Student: The target is a DUF4760 domain-containing protein from Escherichia coli: MQYIESLHTLKQVHRSGKSFRSYVFPCDGCIITDEEMAERRKFQYILNFYERVAVSIREGIYDEKMIKRTSYTTVVETYDIAEPLIKAIRESINSDTTYQEFEWLVRRWKANPLRKNESEFK

The starting nanobody, numbered sequentially like the target, is: QVQLVESGGGPVEAGGSLRLSCAASGRTSSIFSIAWFRQAPGKEREFLSVLFWREGAISIADSVKGRFTMSRDPAKITVYLQMNGLKPEDTAVYYCAADSDFNYDDYRDPDRYDDWGQGTQVTVSS

Predicted structure:
């Protein structure tokens, strides 16, 4: 519900062509609408969601192979869409580490992509 | 952590204007947002506006939209609340508050904010 809505909003903004940087840095002193604030909360929700998933994988709480087999494309594509947003957020709060676990997971999965099963399937 | 000092309060006639200032000092590099609240006697603190410091974005409460505006001076690490068309109902102690957490949730909730100023009294006479 909140996950689906947040992911949908991220993808809609991406498809619109509007810069994710402009959501972080709209202009000095700009008054933003309640709708625009809701979009920011949705972006934060989806990024925090994948950050927690990534930590849970790193710490062995989640079965990485199971999650990779079911979610590889969604995780990688979501990061690729959100990367400009993550960079802008890091700049806005002067942090090199914000969402670094999501980044780590995506880099790790890109280094060993999901392969088609080559077993003796019958 | 962050020290905040409000100024610019005082008596004003109905229909008049005031500009409040909130100067920040201390660990100001940690500031994510600065907000204005007010509290009338016997009432809870009321959210007025928030500025997301490095982003420059502002949200203003519907109750004062069109009459109050917020701005900043990055060189002085100061935020302002410009109050126009003042009414006796605006009589209150006005507070600024700062938060260091990267979070867009609950910015209207006073409990979110870690550092508070002492407040400045605004009194609007009829």
């Amino acid at each position: 519900m909140q996950y689906i809505e947040s992911l949908h909003t991220l993808k809609q903004v991406h498809r619109s062509g509007k810069s994710f940087r402009s959501y972080v840095f709209p202009c000095d002193g700009c008054i933003i609408t309640d709708e625009e604030m809701a979009e920011r909360r949705k972006f934060q929700y989806i990024l925090n969601f994948y950050e927690r998933v990534a930590v849970s994988i790193r710490e062995g709480i989640y079965d990485e192979k199971m999650i990779k087999r079911t979610s590889y494309t969604t995780v990688v594509e979501t990061y690729d869409i959100a990367e400009p947003l993550i960079k802008a957020i890091r700049e806005s709060i002067n942090s090199d580490t914000t969402y670094q676990e999501f980044e780590w997971l995506v880099r790790r999965w890109k280094a060993n992509p999901l392969r088609k099963n080559e077993s003796e399937f019958k | 952590q962050v020290q905040l000092v409000e100024s610019g309060g005082g008596p004003v006639e109905a229909g008049g204007s005031l500009r409040l200032s909130c100067a920040a000092s201390g660990r100001t590099s940690s500031i994510f947002s600065i907000a204005w609240f007010r509290q009338a006697p016997g009432k809870e603190r009321e959210f007025l506006s928030v500025l997301f410091w490095r982003e420059g974005a502002i949200s203003i409460a519907d109750s004062v939209k069109g009459r109050f505006t917020m701005s900043r001076d990055p060189a002085k690490i100061t935020v302002y609340l410009q109050m126009n068309g003042l009414k006796p109902e605006d009589t209150a102690v006005y507070y600024c508050a700062a938060d260091s957490d990267f979070n867009y949730d609950d910015y209207r909730d006073p409990d979110r904010y870690d550092d508070w100023g002492q407040g400045t009294q605004v009194t609007v006479s009829s």

Tutor: All structures and outcomes here are computed rather than measured, so real binding may differ.

Student: Could the binder substitutions p.Arg54Tyr and p.Phe102Gln weaken the interaction?

Tutor: Yes, they are predicted to weaken it greatly. In the template, our best design so far, Arg54 in CDR2 rests against target Ser92, while Phe102 in CDR3 meets target Gln44, Ile89, Ile93 and Tyr99. The variant cannot be placed reliably. Polar glutamine may suit that largely hydrophobic patch poorly, but either substitution could be responsible.

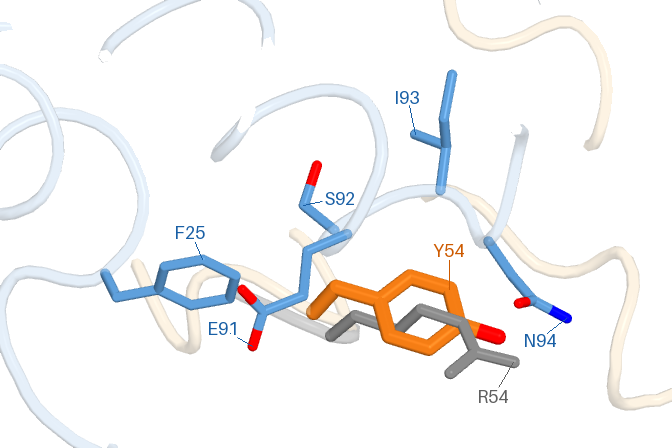
Here p.Arg54Tyr is overlaid on the template's pose near target Phe25 and Ser92, with the old side chain gray, the new orange and target residues blue. Dashes in these pictures mark polar contacts in a single prediction; only those that persist from model to model count as bonds in the text.

Student: Does the p.Arg54Asn variant bind less or more avidly than the template?

Tutor: About equally, by prediction. Asparagine keeps the contact with target Ser92 and adds a hydrogen bond to its backbone, without evident benefit. The template stays.

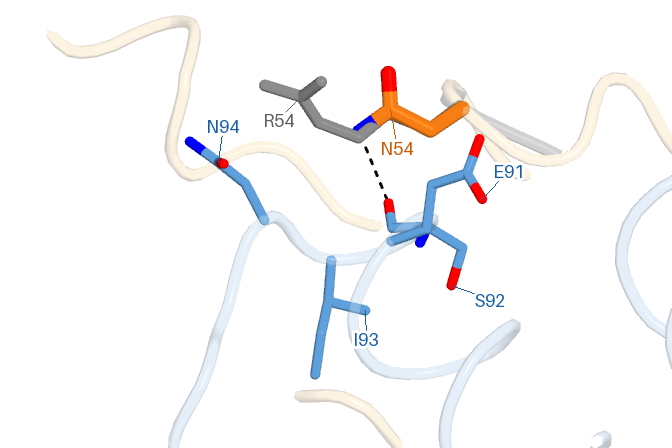
The substitution p.Arg54Asn appears beside target Ser92 and Ile93.

Student: Quick check on p.Ala57Val with p.Tyr104Phe: gain, loss, or wash?

Tutor: A large predicted loss, leaving the binding geometry uncertain. Binder Ala57 fits against target Pro26 and Ile32, and binder Tyr104 against target Met37 and Arg40. Valine may crowd the first site, or the second may miss tyrosine's hydroxyl.

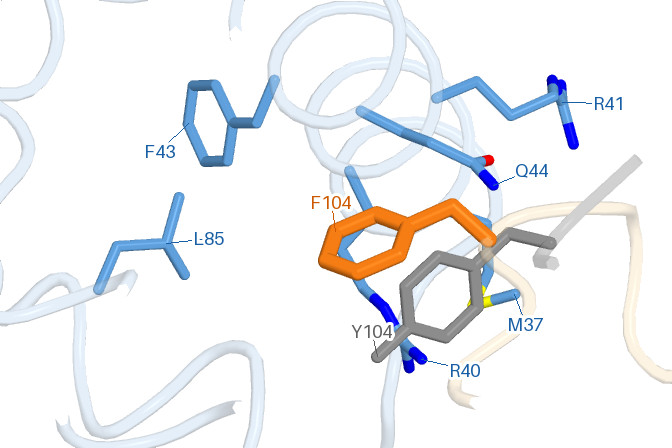
Target Met37, Arg40 and Gln44 are drawn around p.Tyr104Phe.

Student: Does p.Ser59Ala with p.Phe102Val improve binding?

Tutor: No, predicted binding is far worse, and no dependable complex emerges. Binder Ser59 only grazes target Ile32, so I suspect the loss of the binder's well-engaged Phe102 ring, though this trial cannot separate them.

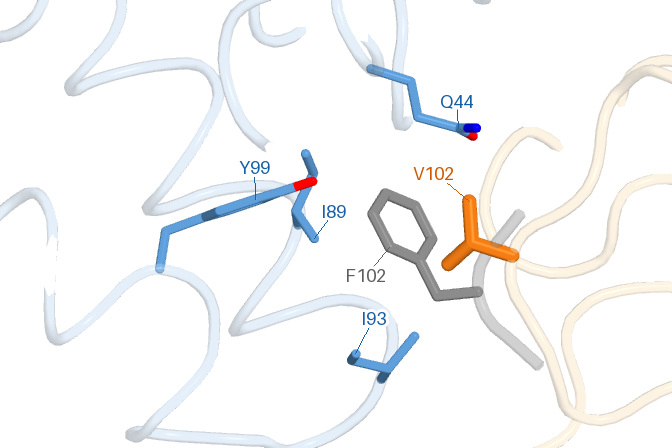
The substitution p.Phe102Val appears with target Ile89, Ile93 and Tyr99.

Student: What's the likely effect of p.Glu55Met with p.Tyr107Arg?

Tutor: A large loss is expected, with no clear placement. In the template, Glu55 touches target Val24 and Tyr107 lies against target Met37. Removing an acid and adding a base may be unfavorable near target Arg40, as may losing the aromatic contact.

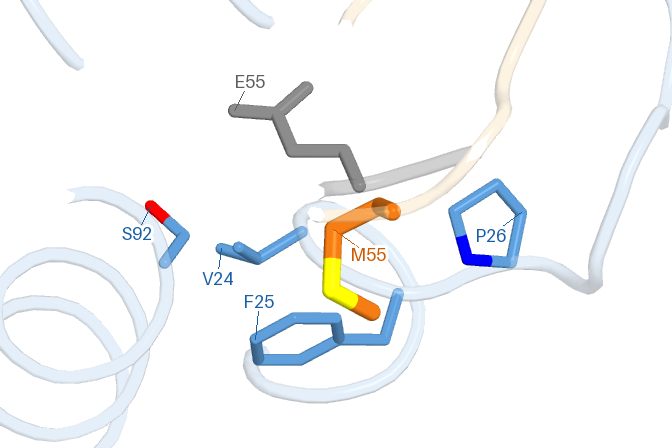
Here p.Glu55Met is overlaid on the template's pose near target Val24 and Pro26.

Student: Could p.Phe32Val with p.Tyr104Asp weaken the interaction?

Tutor: Yes, severely, according to the prediction, which finds no trustworthy arrangement. Binder Phe32 in CDR1 leans on target Ile93, which valine may not reach. Aspartate also removes the ring lying against target Met37 and Arg40. Either loss could matter.

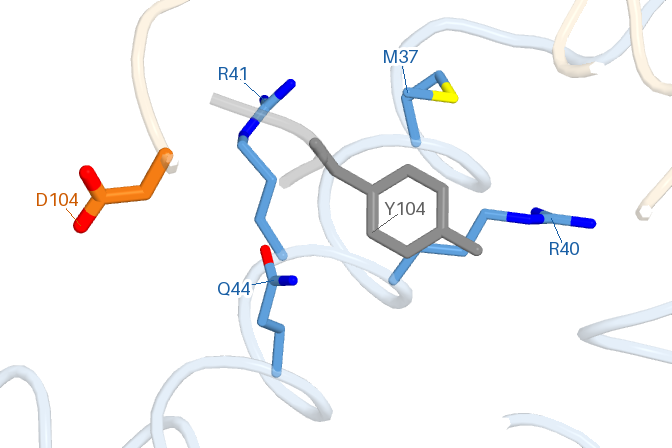
Here p.Tyr104Asp is overlaid on the template's pose near target Met37 and Arg40.

Student: Does the p.Arg54Ser variant bind less or more avidly?

Tutor: Far less avidly, by prediction, and its placement is uncertain. Serine may be too short to hold the contact with target Ser92 that both arginine and asparagine make.

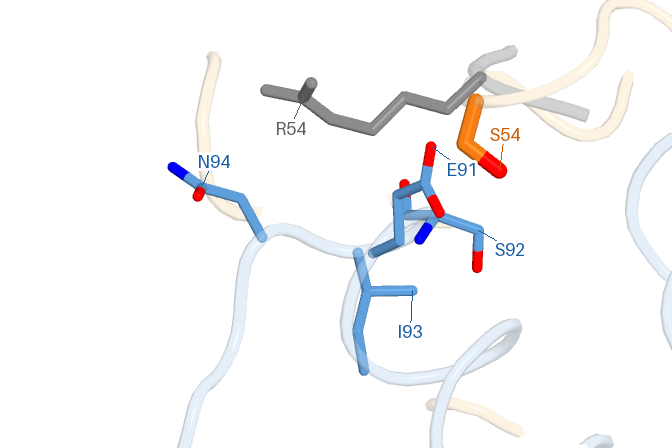
The substitution p.Arg54Ser appears beside target Ser92 and Ile93.

Student: And p.Tyr104Trp: gain, loss, or wash?

Tutor: A large predicted gain. This CDR3 residue keeps its contact with target Arg40 and the hydrogen bond from its backbone to target Gln44, but trades target Met37 for Val24, Leu85 and Ile89. The larger indole plausibly fills a hydrophobic recess better.

Binder Glu55 also gains a salt bridge to target Arg40, and binder Asp105 meets target Arg41, although binder Phe102 loses its hydrogen bond to target Gln44 and contact with target Tyr99. This variant becomes the template.

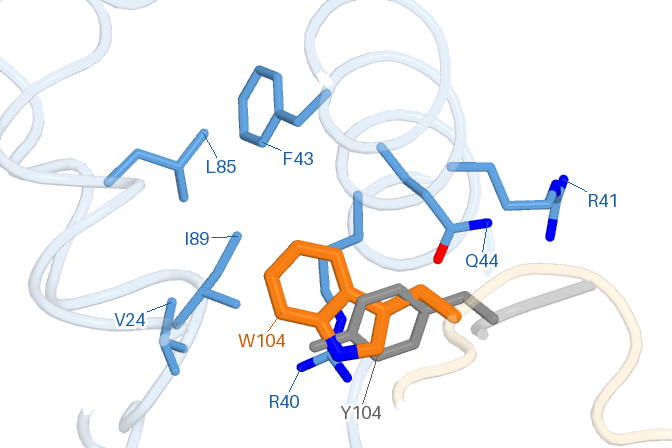
Target Val24, Arg40, Leu85 and Ile89 are drawn around p.Tyr104Trp.

Student: Does p.Ser59Tyr with p.Asp105Glu improve binding?

Tutor: No, predicted binding worsens. Where serine has no steady partner, tyrosine reaches target Ile32 and Met37 and hydrogen-bonds to target Asp34. However, binder residue 105 switches from target Arg41 to Gln44, and binder Ile60 and Trp104 lose target Ile31 and Ile89, respectively. Those losses may outweigh the new contacts.

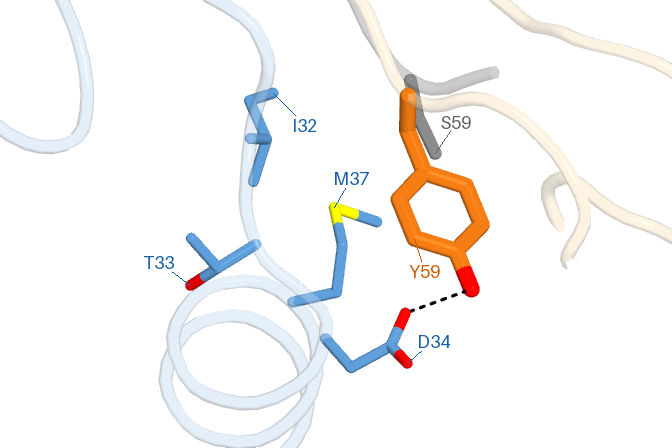
The substitution p.Ser59Tyr appears with target Ile32, Asp34 and Met37.

Student: What's the likely effect of p.Arg54Asn on this template?

Tutor: A loss is expected. Asparagine again touches target Ser92 and bonds to its backbone, so the contacts don't explain why a previously neutral substitution now hurts.

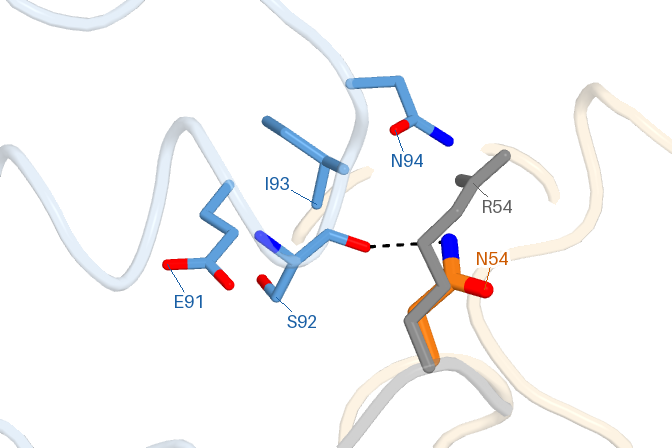
Target Glu91 through Asn94 are drawn beside p.Arg54Asn.

Student: Could p.Phe102His weaken the interaction?

Tutor: Yes, the predicted weakening is large, with no reliable complex. Histidine is smaller and more polar than phenylalanine, so it probably covers target Ile89 and Ile93 poorly.

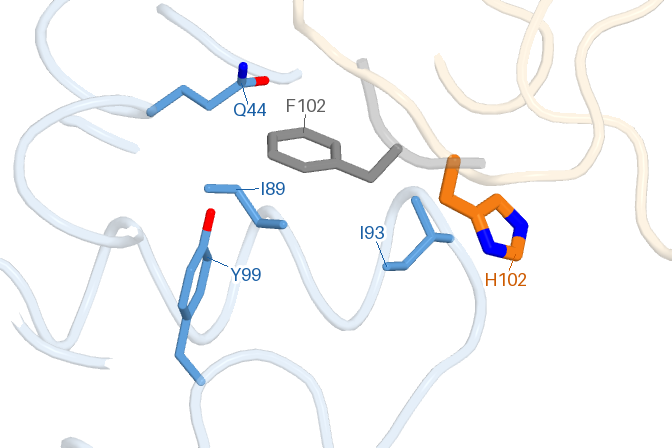
Here p.Phe102His is overlaid on the template's pose near target Ile89 and Ile93.

Student: Does the p.Phe102Ile variant bind less or more avidly?

Tutor: Far less avidly, as modelled, again without a settled placement. Hydrophobicity alone seems insufficient: the surface formed by target Gln44, Ile89 and Ile93 may prefer a flat ring to a branched chain.

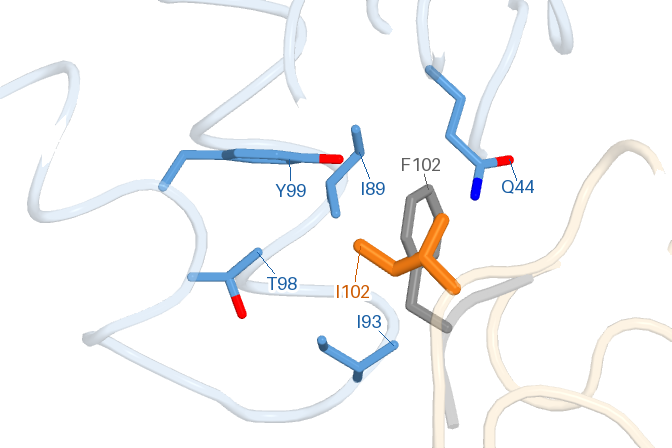
The substitution p.Phe102Ile appears with target Gln44, Ile89 and Ile93.

Student: Now p.Arg54Asn with p.Ser59Tyr: gain, loss, or wash?

Tutor: A predicted gain. Binder Asn54 adds its hydrogen bond to the backbone of target Ser92. Binder Tyr59, also in CDR2, reaches farther than serine, hydrogen-bonding to target Asp34 and resting against target Met37. Binder Asp105 now forms a salt bridge with target Arg41.

Since asparagine alone hurts, tyrosine appears to help in its company. Keeping Asp105 might explain the contrast with the earlier tyrosine pairing, but tyrosine is never tried alone. Both substitutions join the template.

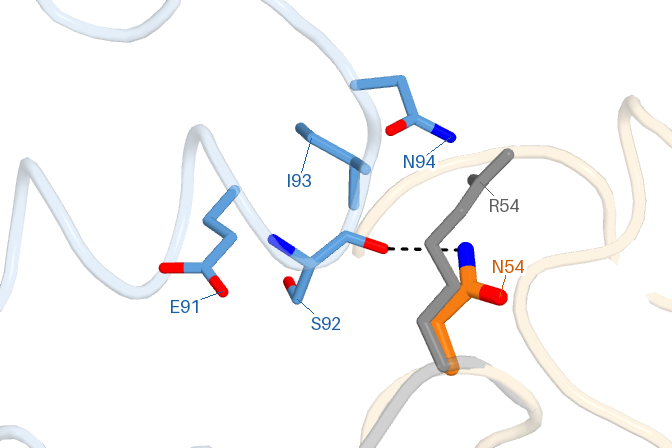
The substitution p.Arg54Asn is shown near target Ser92 and Asn94.

Student: Does p.Ile58Tyr with p.Phe102His improve binding?

Tutor: No, computed binding is far worse. Binder residue 58 keeps its backbone hydrogen bonds with target Cys30 and Ile32, but its packing shifts from target Gly29 to Cys30. Histidine retains target Ile93 while losing Gln44 and Ile89. Its earlier showing makes histidine the suspect, leaving tyrosine's effect unknown.

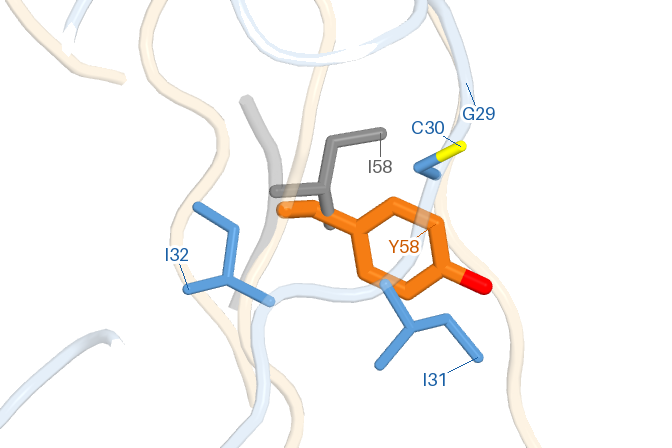
Target Gly29 through Ile32 are drawn beside p.Ile58Tyr.

Student: What's the likely effect of p.Phe52Asp?

Tutor: A large predicted loss. This CDR2 residue exchanges its contact with target Met37 for a salt bridge to target Arg40, while binder Glu55 loses its own bridge to that arginine. The binder apparently sacrifices hydrophobic packing merely to swap one ion pair for another.

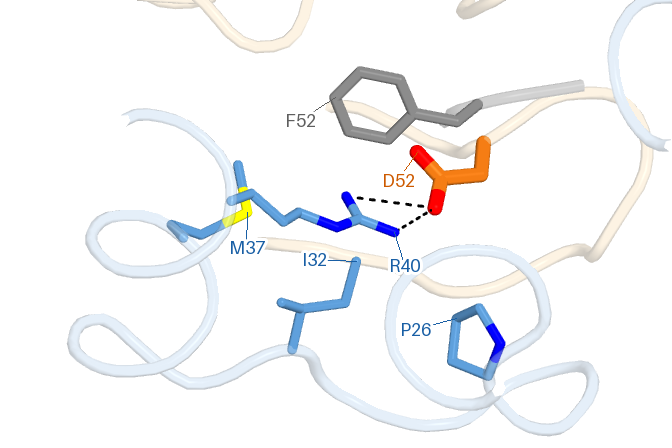
The substitution p.Phe52Asp appears with target Met37 and Arg40.

Student: Could p.Trp104Leu weaken the interaction?

Tutor: Yes, it is expected to weaken it sharply. Leucine keeps the backbone hydrogen bond to target Gln44 and lies against target Arg40 and Arg41, but misses Val24, Leu85 and Ile89. That suggests tryptophan's reach matters.

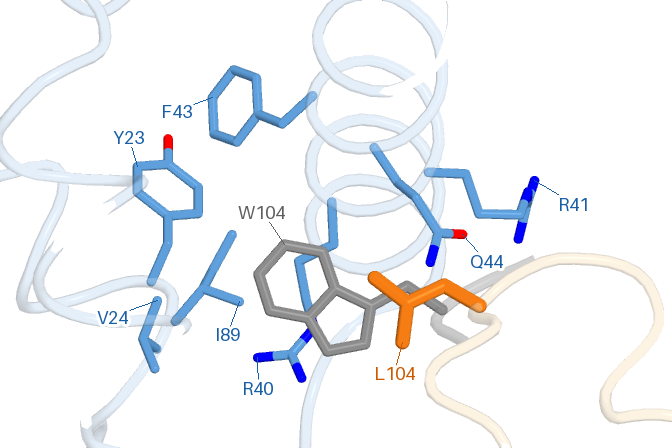
Target Val24, Arg40, Gln44 and Ile89 are drawn around p.Trp104Leu.

Student: Does the p.Asn54Ser variant bind less or more avidly?

Tutor: Far less avidly, by prediction. Serine loses the hydrogen bond to target Ser92 and only brushes target Val24, Phe25 and Ser92. Because arginine manages without that bond, inadequate reach seems the better explanation.

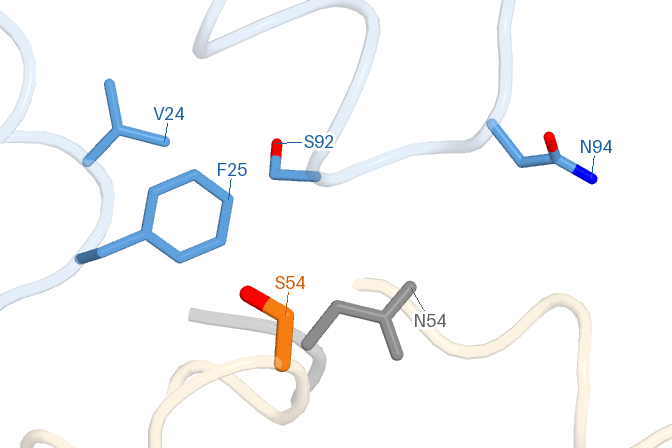
The substitution p.Asn54Ser appears with target Val24, Phe25 and Ser92.

Student: And p.Ile58Val with p.Asp105Thr: gain, loss, or wash?

Tutor: A large predicted loss, with the geometry unresolved. Valine offers less surface to target Gly29 and Ile31, and neutral threonine cannot form the salt bridge with target Arg41. Either could contribute.

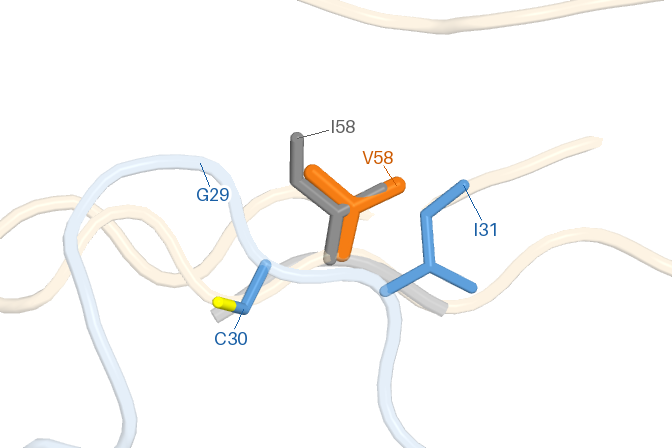
Here p.Ile58Val is overlaid on the template's pose near target Gly29, Cys30 and Ile31.

Student: Which design is best overall?

Tutor: The one carrying p.Arg54Asn, p.Ser59Tyr and p.Tyr104Trp. It is predicted to bind far better than the start, with a confidently modelled interface: QVQLVESGGGPVEAGGSLRLSCAASGRTSSIFSIAWFRQAPGKEREFLSVLFWNEGAIYIADSVKGRFTMSRDPAKITVYLQMNGLKPEDTAVYYCAADSDFNWDDYRDPDRYDDWGQGTQVTVSS

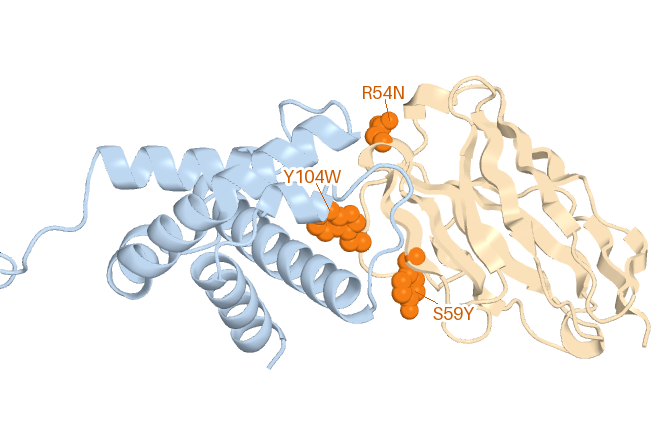
The whole complex shows the target in pale blue and the binder in pale orange, with substituted side chains as orange spheres.

Student: What does this target want from a binder?

Tutor: The predictions favor large aromatic side chains in CDR3: Trp104 reaching target Val24, Leu85 and Ile89, and Phe102 covering target Ile89 and Ile93. Binder Phe52, Tyr59 and Tyr107 gather around target Met37, while binder Gly56 and Ile58 pair backbone to backbone with the target loop from Gly29 to Ile32.

Around that core, they favor binder Asn54 and Tyr59 together, hydrogen-bonding to target Ser92 and Asp34. The best design also keeps its acidic Glu55 and Asp105 opposite target Arg40 and Arg41, though neither is varied alone.

They argue against leucine at binder position 104, histidine or isoleucine at 102, aspartate at 52 and serine at 54, all of which offer the target a smaller side chain.